# Nanobody design against the exodeoxyribonuclease 7 small subunit

The target was the exodeoxyribonuclease 7 small subunit from Dialister.

Target sequence: METEKMSFEEGLQSLKEQVAMLEKGNLPLDEALKVFRDAVDVGRFCNKKLEMAETEVQKIVEDADGFTLEDFEEK

Starting nanobody, numbered sequentially along the chain: QVQLVESGGGLVQAGGSLRLSCAASGSISSIYSMGWYRQAPGKERELVAAILSVSGKTYYADSVKGRFTISRDNAKNTVYLQMNSLKPEDTAVYYCAADDLEEDRQYWGQGTQVTVSS

Modelled complex:
């Protein structure tokens, strides 16, 4: 829910923070699992942002002067 | 360098509430986590609650879940601990801490005493 308002760069920074928190090892097990689950959610968000960026690049390539993606990338 | 100043401690009867504050100043841009620890006489310092800088996610010790709430005011660089339903077992010196991601180091305040009488 909070991840929907994050930039990709904020997502990566959040993931770094969550990993650092886990590496400290000072949380009870249930809270350590919560940090891990939160990190998985942020990672999923970051991956979705990458997929959306890939789609936008493909659309730009396809719109440029009639070229298809296959003609542009495979050649 | 980071400086942390705690406030809000005191004496309170069991079942009561207190709110602790921790104001941060100095070179805080690489601080990834702020939180509260406590130490009772003869015991080791233990984590009470933490809040992450970017995500704002919060984490708690089992003994305080549902009773304590950590929050942050980014405009004031201040972290709060709202302590409700206090028990004599919560009696301790409470310390604010800040964790530096780049230096792998913690900064500590001087502590504020919380005493819960029965």
């Amino acid at each position: 829910m909070e991840t929907e308002k994050m930039s990709f760069e904020e997502g990566l920074q959040s993931l770094k923070e969550q990993v650092a928190m886990l590496e400290k090892g000072n949380l009870p097990l249930d809270e350590a699992l919560k940090v891990f689950r939160d990190a998985v959610d942020v990672g999923r968000f970051c991956n979705k942002k990458l997929e959306m960026a890939e789609t936008e690049v493909q659309k730009i390539v396809e719109d440029a002067d009639g070229f298809t993606l296959e003609d542009f990338e495979e050649k | 360098q980071v400086q942390l100043v705690e406030s809000g401690g005191g004496l309170v009867q069991a079942g009561g509430s207190l709110r602790l504050s921790c104001a941060a100043s100095g070179s805080i841009s690489s601080i990834y986590s702020m939180g509260w620890y406590r130490q009772a006489p003869g015991k080791e310092r233990e984590l009470v609650a933490a809040i992450l800088s970017v995500s704002g996610k919060t984490y708690y010790a089992d003994s305080v879940k549902g009773r304590f709430t950590i929050s942050r005011d980014n405009a004031k660089n201040t972290v709060y601990l709202q302590m409700n339903s206090l028990k004599p077992e919560d009696t301790a010196v409470y310390y604010c801490a800040a964790d530096d991601l780049e230096e792998d180091r913690q900064y500590w305040g001087q502590g504020t005493q919380v005493t819960v009488s029965s």

All structures and binding effects described here were computed, and none was measured.

## The CDR2 loop

In step 1, mutating binder leucine 52 to glutamate lowered the predicted affinity. Neither the starting design nor the variant could be placed reliably on the target, so there were no contacts to compare. Glutamate replaced a hydrophobic side chain with a negative one, an unpromising choice against an acidic target, but repulsion could only be conjectured. The starting design remained the current lead.

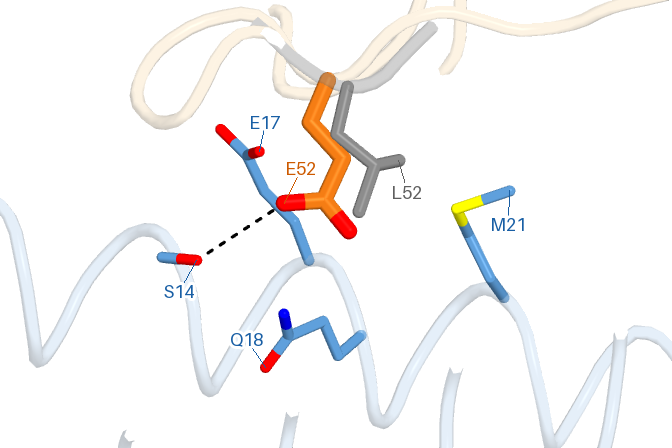
Binder leucine 52 to glutamate near target Ser14, Glu17, Gln18 and Met21, with the old side chain in gray, the new one in orange and target residues in blue. Dashes in these pictures mark polar contacts in a single prediction; the discussion ignores those that don't recur across predictions.

In step 2, when the binder took on leucine 52 to isoleucine, its modelled engagement with the target was impaired. The binding mode was still uncertain, leaving no structural explanation. Isoleucine is about as large and hydrophobic as leucine but branches closer to the backbone, which suggested that shape mattered here. Leu52 was retained.

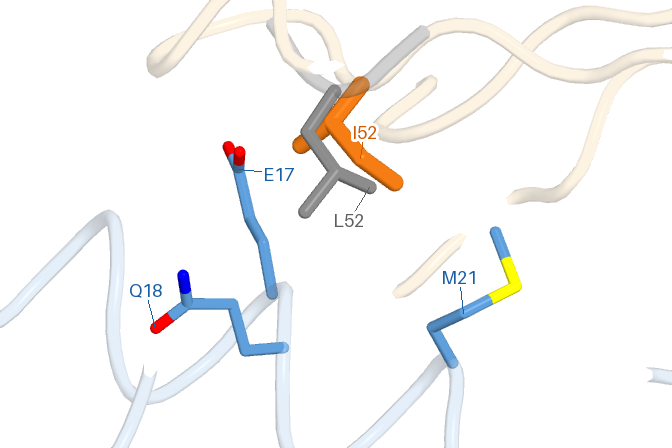
Binder leucine 52 to isoleucine near target Glu17, Gln18 and Met21.

The step 3 variant, combining binder leucine 52 to valine, serine 53 to threonine and leucine 101 to glutamate, was predicted to bind worse. It too lacked a dependable pose, and the loss could not be assigned to any one mutation. All three were discarded.

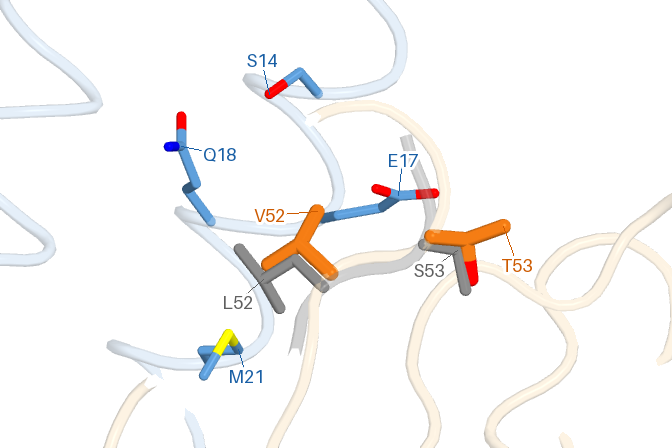
Binder leucine 52 to valine and serine 53 to threonine, with target Ser14, Glu17, Gln18 and Met21.

In step 4, introducing alanine 50 to proline and serine 53 to asparagine into the binder raised the predicted affinity greatly. A well-defined complex emerged, in which binder Pro50 rested against target Met21 and Leu27, and binder Asn53 formed a backbone hydrogen bond to target Glu17. Proline's compact, nonpolar ring suited those hydrophobic partners, while asparagine may have favored a loop shape that presented the backbone well. Their separate contributions were unknown, and the double mutant became the current lead.

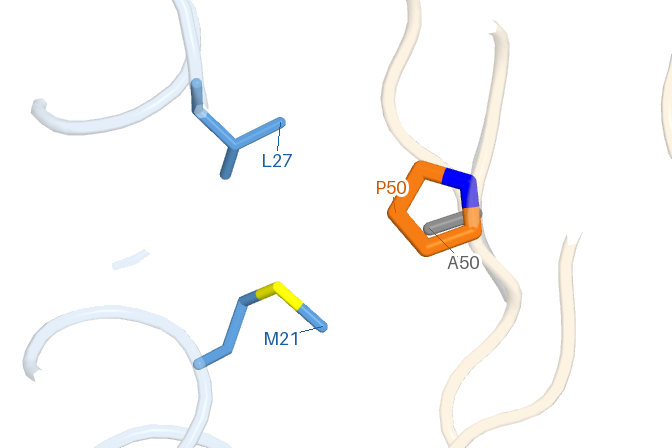
Binder alanine 50 to proline, with target Met21 and Leu27.

## CDR3 and CDR1

In step 5, with leucine 101 to valine in the binder's CDR3, computed engagement was severely impaired. Leu101 had lain against target Lys16, whose long hydrocarbon stem can support a nonpolar partner, whereas Val101 made no lasting contact. The shorter side chain probably could not reach. Elsewhere, binder Leu52 gained packing on target Glu17 and binder Lys57 gained a salt bridge to target Asp38, but these did not compensate. The mutation was dropped.

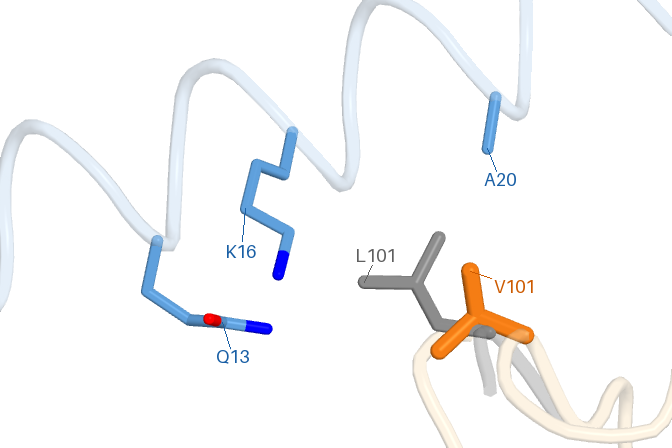
Binder leucine 101 to valine near target Gln13, Lys16 and Ala20.

The step 6 variant, with binder glutamate 103 to leucine and aspartate 104 to asparagine, was predicted to bind about equally well. Neither position touched the target consistently, before or after. In the framework, binder Lys65 gained a salt bridge to target Asp30, while binder Asp62 came close to that same negative charge, so attraction and repulsion may have offset each other. The current lead was unchanged.

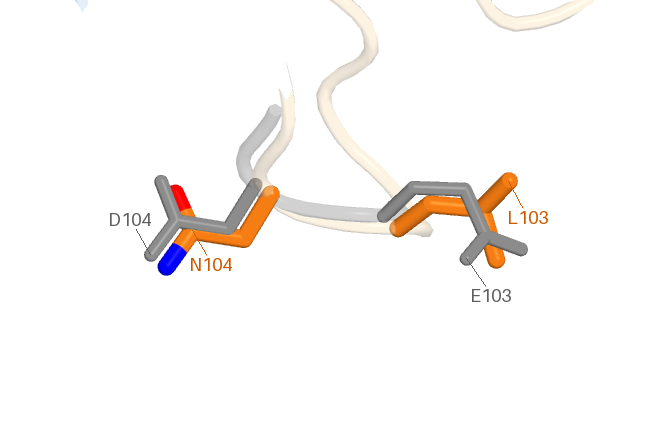
Binder glutamate 103 to leucine and aspartate 104 to asparagine, with no target residue close enough to be drawn.

In step 7, when binder glutamate 103 to leucine was introduced alone, the predicted affinity held. Both side chains stayed clear of the target, which probably explained why even exchanging a charge for a hydrophobic group mattered so little. The variant was not adopted.

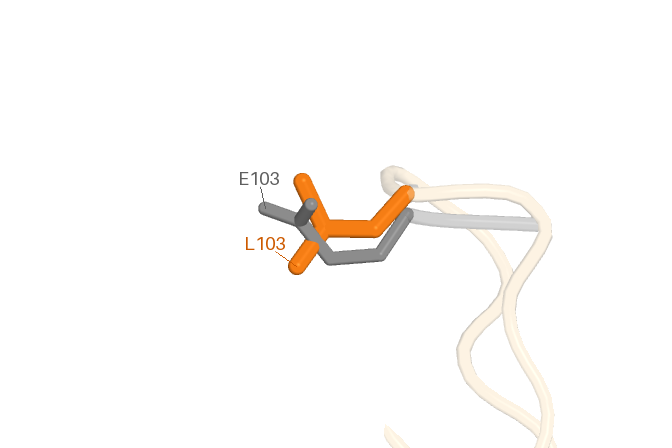
Binder glutamate 103 to leucine, with no target residue near enough to appear.

In step 8, when the binder took on only aspartate 104 to asparagine, modelled engagement was preserved. Neither the acid nor its neutral amide had a stable partner on the target. The neutral result of step 6 therefore did not seem to conceal two opposing mutations, and the step 4 design remained the current lead.

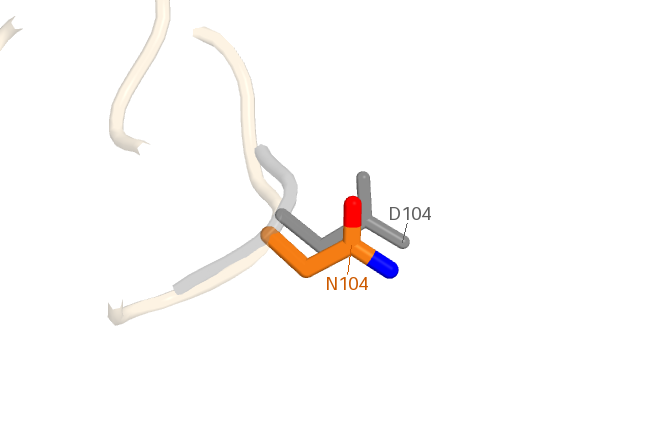
Binder aspartate 104 to asparagine, with no target residue within drawing range.

The step 9 variant, combining binder tyrosine 32 to serine in CDR1 with glutamate 103 to leucine and aspartate 104 to asparagine, was predicted to bind better. Because the latter pair had been neutral in step 6, the gain most likely came from position 32. Tyr32 had packed against target Glu17 and Ala20, while Ser32 touched only Glu17.

Removing the bulky ring may have let the loops settle differently. Binder Leu101 picked up target Ala20, binder Leu52 moved from target Met21 to Glu17, and binder Lys57 paired with target Asp38. In exchange, binder Tyr37 lost its hydrogen bond to target Asn26, and binder Pro50 lost contact with target Leu27. All three mutations entered the current lead.

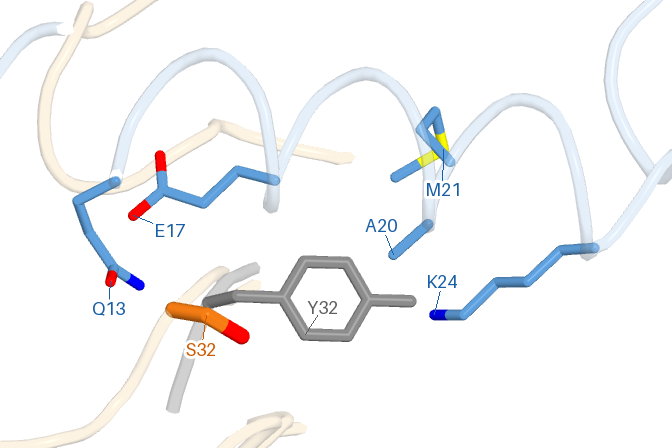
Binder tyrosine 32 to serine near target Gln13, Glu17, Ala20, Met21 and Lys24.

## The loops facing the target's N-terminal region

In step 10, putting serine 55 to histidine and threonine 58 to arginine into the binder made the predicted affinity fall steeply. Binder Ser55 had shared a backbone-to-backbone hydrogen bond with target Met1, and binder Thr58 had only grazed target Glu31 and Lys34. The variant had no trustworthy pose. Either larger side chain might have disturbed the fit, but the contacts could not say which. Both were rejected.

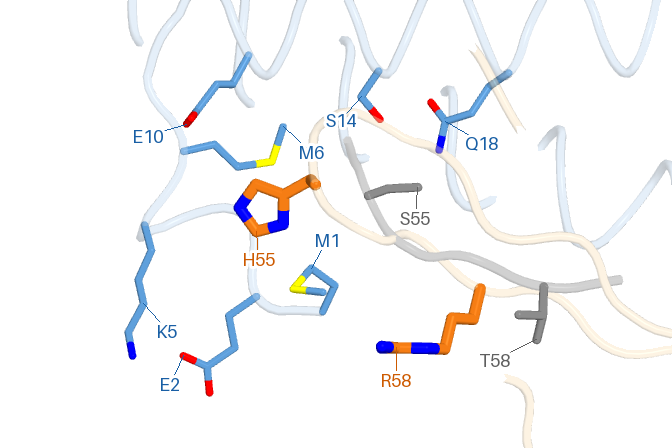
Binder serine 55 to histidine and threonine 58 to arginine, with target Met1, Glu2, Lys5, Met6, Glu10, Ser14 and Gln18.

In step 11, once the binder carried aspartate 99 to glycine and leucine 101 to phenylalanine, computed engagement was badly impaired. Binder Asp99 had formed a salt bridge with target Lys24, and binder Leu101 had nestled against target Lys16, Glu17 and Ala20. The variant could no longer be positioned with confidence. Glycine removed the charge needed for the bridge, and phenylalanine may have been too broad for leucine's site, although these effects were not separated. The current lead stood.

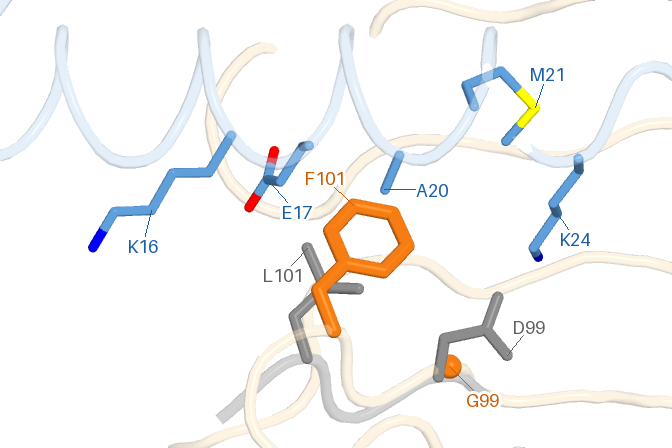
Binder leucine 101 to phenylalanine and aspartate 99 to glycine, laid onto the earlier design's pose, with target Lys16, Glu17, Ala20, Met21 and Lys24.

The step 12 variant, with binder serine 32 to tyrosine and valine 54 to tyrosine, was predicted to bind far worse. Binder Ser32 had touched target Glu17, while binder Val54 had fitted among target Glu10, Gln13, Ser14 and Glu17, with a backbone hydrogen bond to Glu17. No reliable pose survived. Since Tyr32 had been tolerated in an earlier complex, crowding by Tyr54, alone or together with Tyr32, was a plausible cause. Neither mutation was kept.

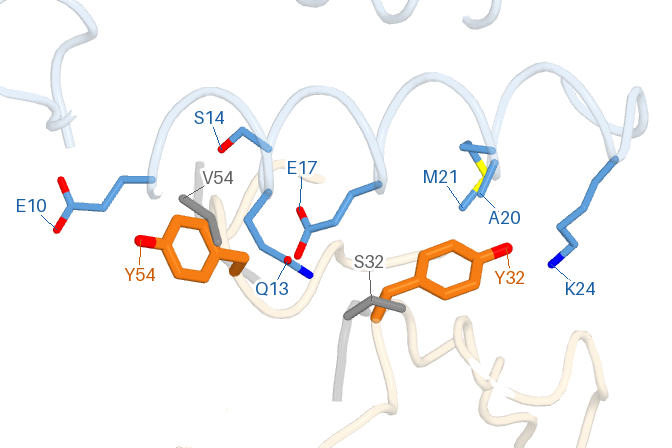
Binder valine 54 to tyrosine and serine 32 to tyrosine, with target Glu10, Gln13, Ser14, Glu17, Ala20, Met21 and Lys24.

In step 13, when serine 55 to methionine was placed in the binder, the predicted affinity rose. The backbone hydrogen bond to target Met1 gave way to packing against target Thr3, Met6 and Ser14. Methionine is long, flexible and nonpolar, and it probably filled space that serine could not reach. This also showed that size alone need not be an obstacle at position 55. The variant became the current lead.

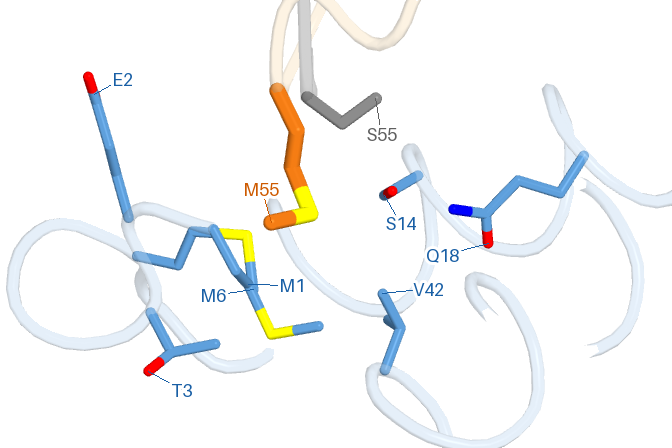
Binder serine 55 to methionine, with target Met1, Glu2, Thr3, Met6, Ser14, Gln18 and Val42.

## The interface around target Glu17 and Met21

In step 14, when the binder took on proline 50 to tyrosine, modelled engagement was greatly impaired. Pro50 had contacted target Met21, and Tyr50 kept that contact while also reaching target Lys24. Meanwhile, binder Tyr59 shifted from target Leu27 to Met21. The contacts alone did not account for so large a loss, though the larger ring may have displaced its neighbors or removed a useful backbone constraint. Pro50 was retained.

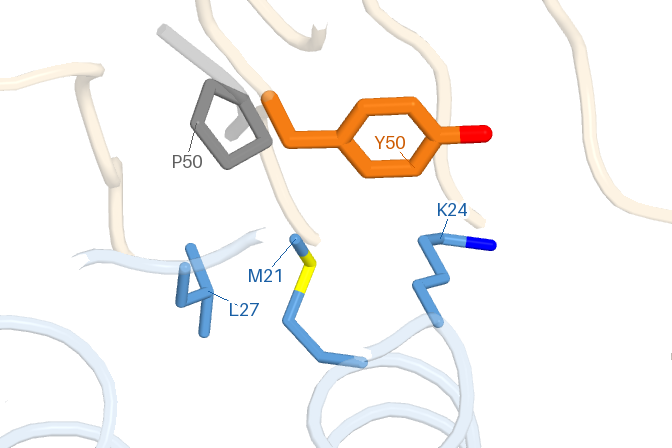
Binder proline 50 to tyrosine near target Met21, Lys24 and Leu27.

The step 15 variant, with binder serine 32 to glycine and valine 54 to alanine, was predicted to bind worse. Binder Gly32 only brushed target Glu17. Binder Ala54 kept the backbone hydrogen bond and the contacts with target Gln13 and Ser14, but lost valine's packing on Glu10 and Glu17. Binder Leu101 traded target Ala20 for Glu17, and binder Tyr37 gained a hydrogen bond to target Lys24. Together, the smaller residues probably left the interface underfilled, and both were set aside.

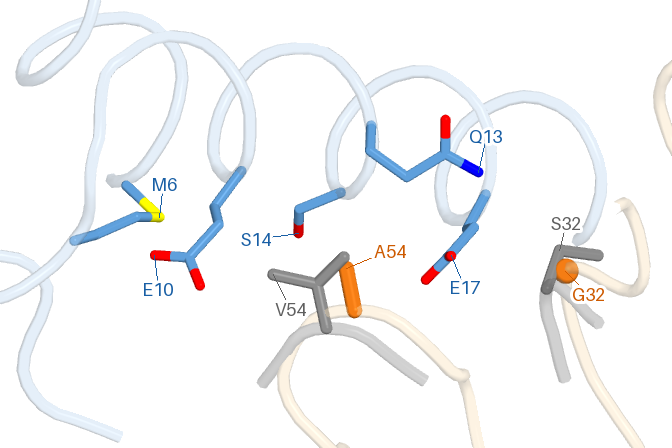
Binder valine 54 to alanine and serine 32 to glycine, with target Met6, Glu10, Gln13, Ser14 and Glu17.

In step 16, mutating binder leucine 52 to glycine sharply reduced the predicted affinity. Leu52 had packed against target Glu17 and Gln18, and without it the binding mode became uncertain. Glycine offered no side chain for that surface and may also have loosened CDR2. Together with the earlier substitutions, this suggested that the site favored leucine's particular reach and shape. The mutation was not carried forward.

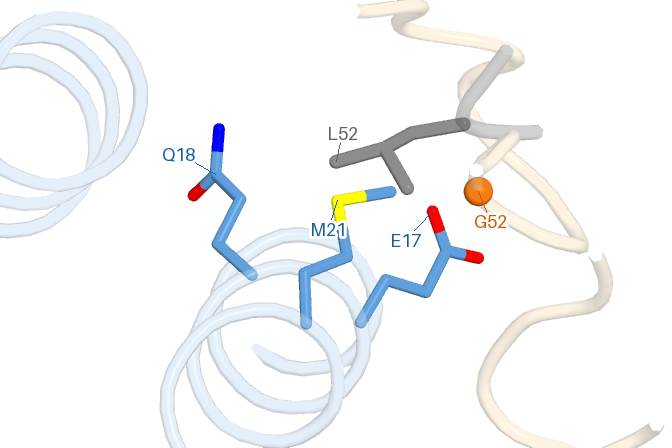
Binder leucine 52 to glycine near target Glu17, Gln18 and Met21.

## The interface as a whole

The best design was that of step 13, which had a confidently modelled interface and was predicted to bind far better than the start. It carried Ser32, Pro50, Asn53, Met55, Leu103 and Asn104.

Final sequence: QVQLVESGGGLVQAGGSLRLSCAASGSISSISSMGWYRQAPGKERELVAPILNVMGKTYYADSVKGRFTISRDNAKNTVYLQMNSLKPEDTAVYYCAADDLELNRQYWGQGTQVTVSS

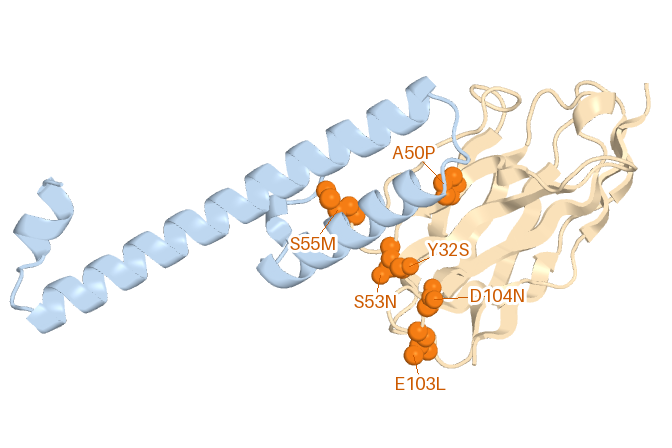
The final complex, with the target in pale blue, the binder in pale orange and side chains that differ from the start as orange spheres.

The predictions favored a binder whose CDR2 fitted closely along the target helix around Glu17. That meant compact Pro50 on target Met21, Leu52 on target Glu17 and Gln18, medium-sized Val54 between target Glu10 and Glu17, and flexible Met55 reaching target Thr3, Met6 and Ser14. Binder Asn53 and Val54 added backbone hydrogen bonds to target Glu17, and small Ser32 packed alongside.

Complementary charges flanked this core, with binder Asp99 facing target Lys24, binder Lys57 facing target Asp38 and binder Lys65 facing target Glu31. Binder Leu101 covered target Lys16 and Ala20, while binder Leu47 and Tyr59 shared target Leu27. Of these, Leu47, Lys57, Tyr59 and Lys65 were never varied, and positions 103 and 104 appeared tolerant.

The predictions disfavored replacing binder Leu52, shortening Leu101 or putting tyrosine at position 50. Paired mutations also cautioned against enlarging or shrinking positions 32 and 54 together, combining His55 with Arg58, or combining Gly99 with Phe101. Overall, they favored side chains sized to their sites over added bulk or additional contacts.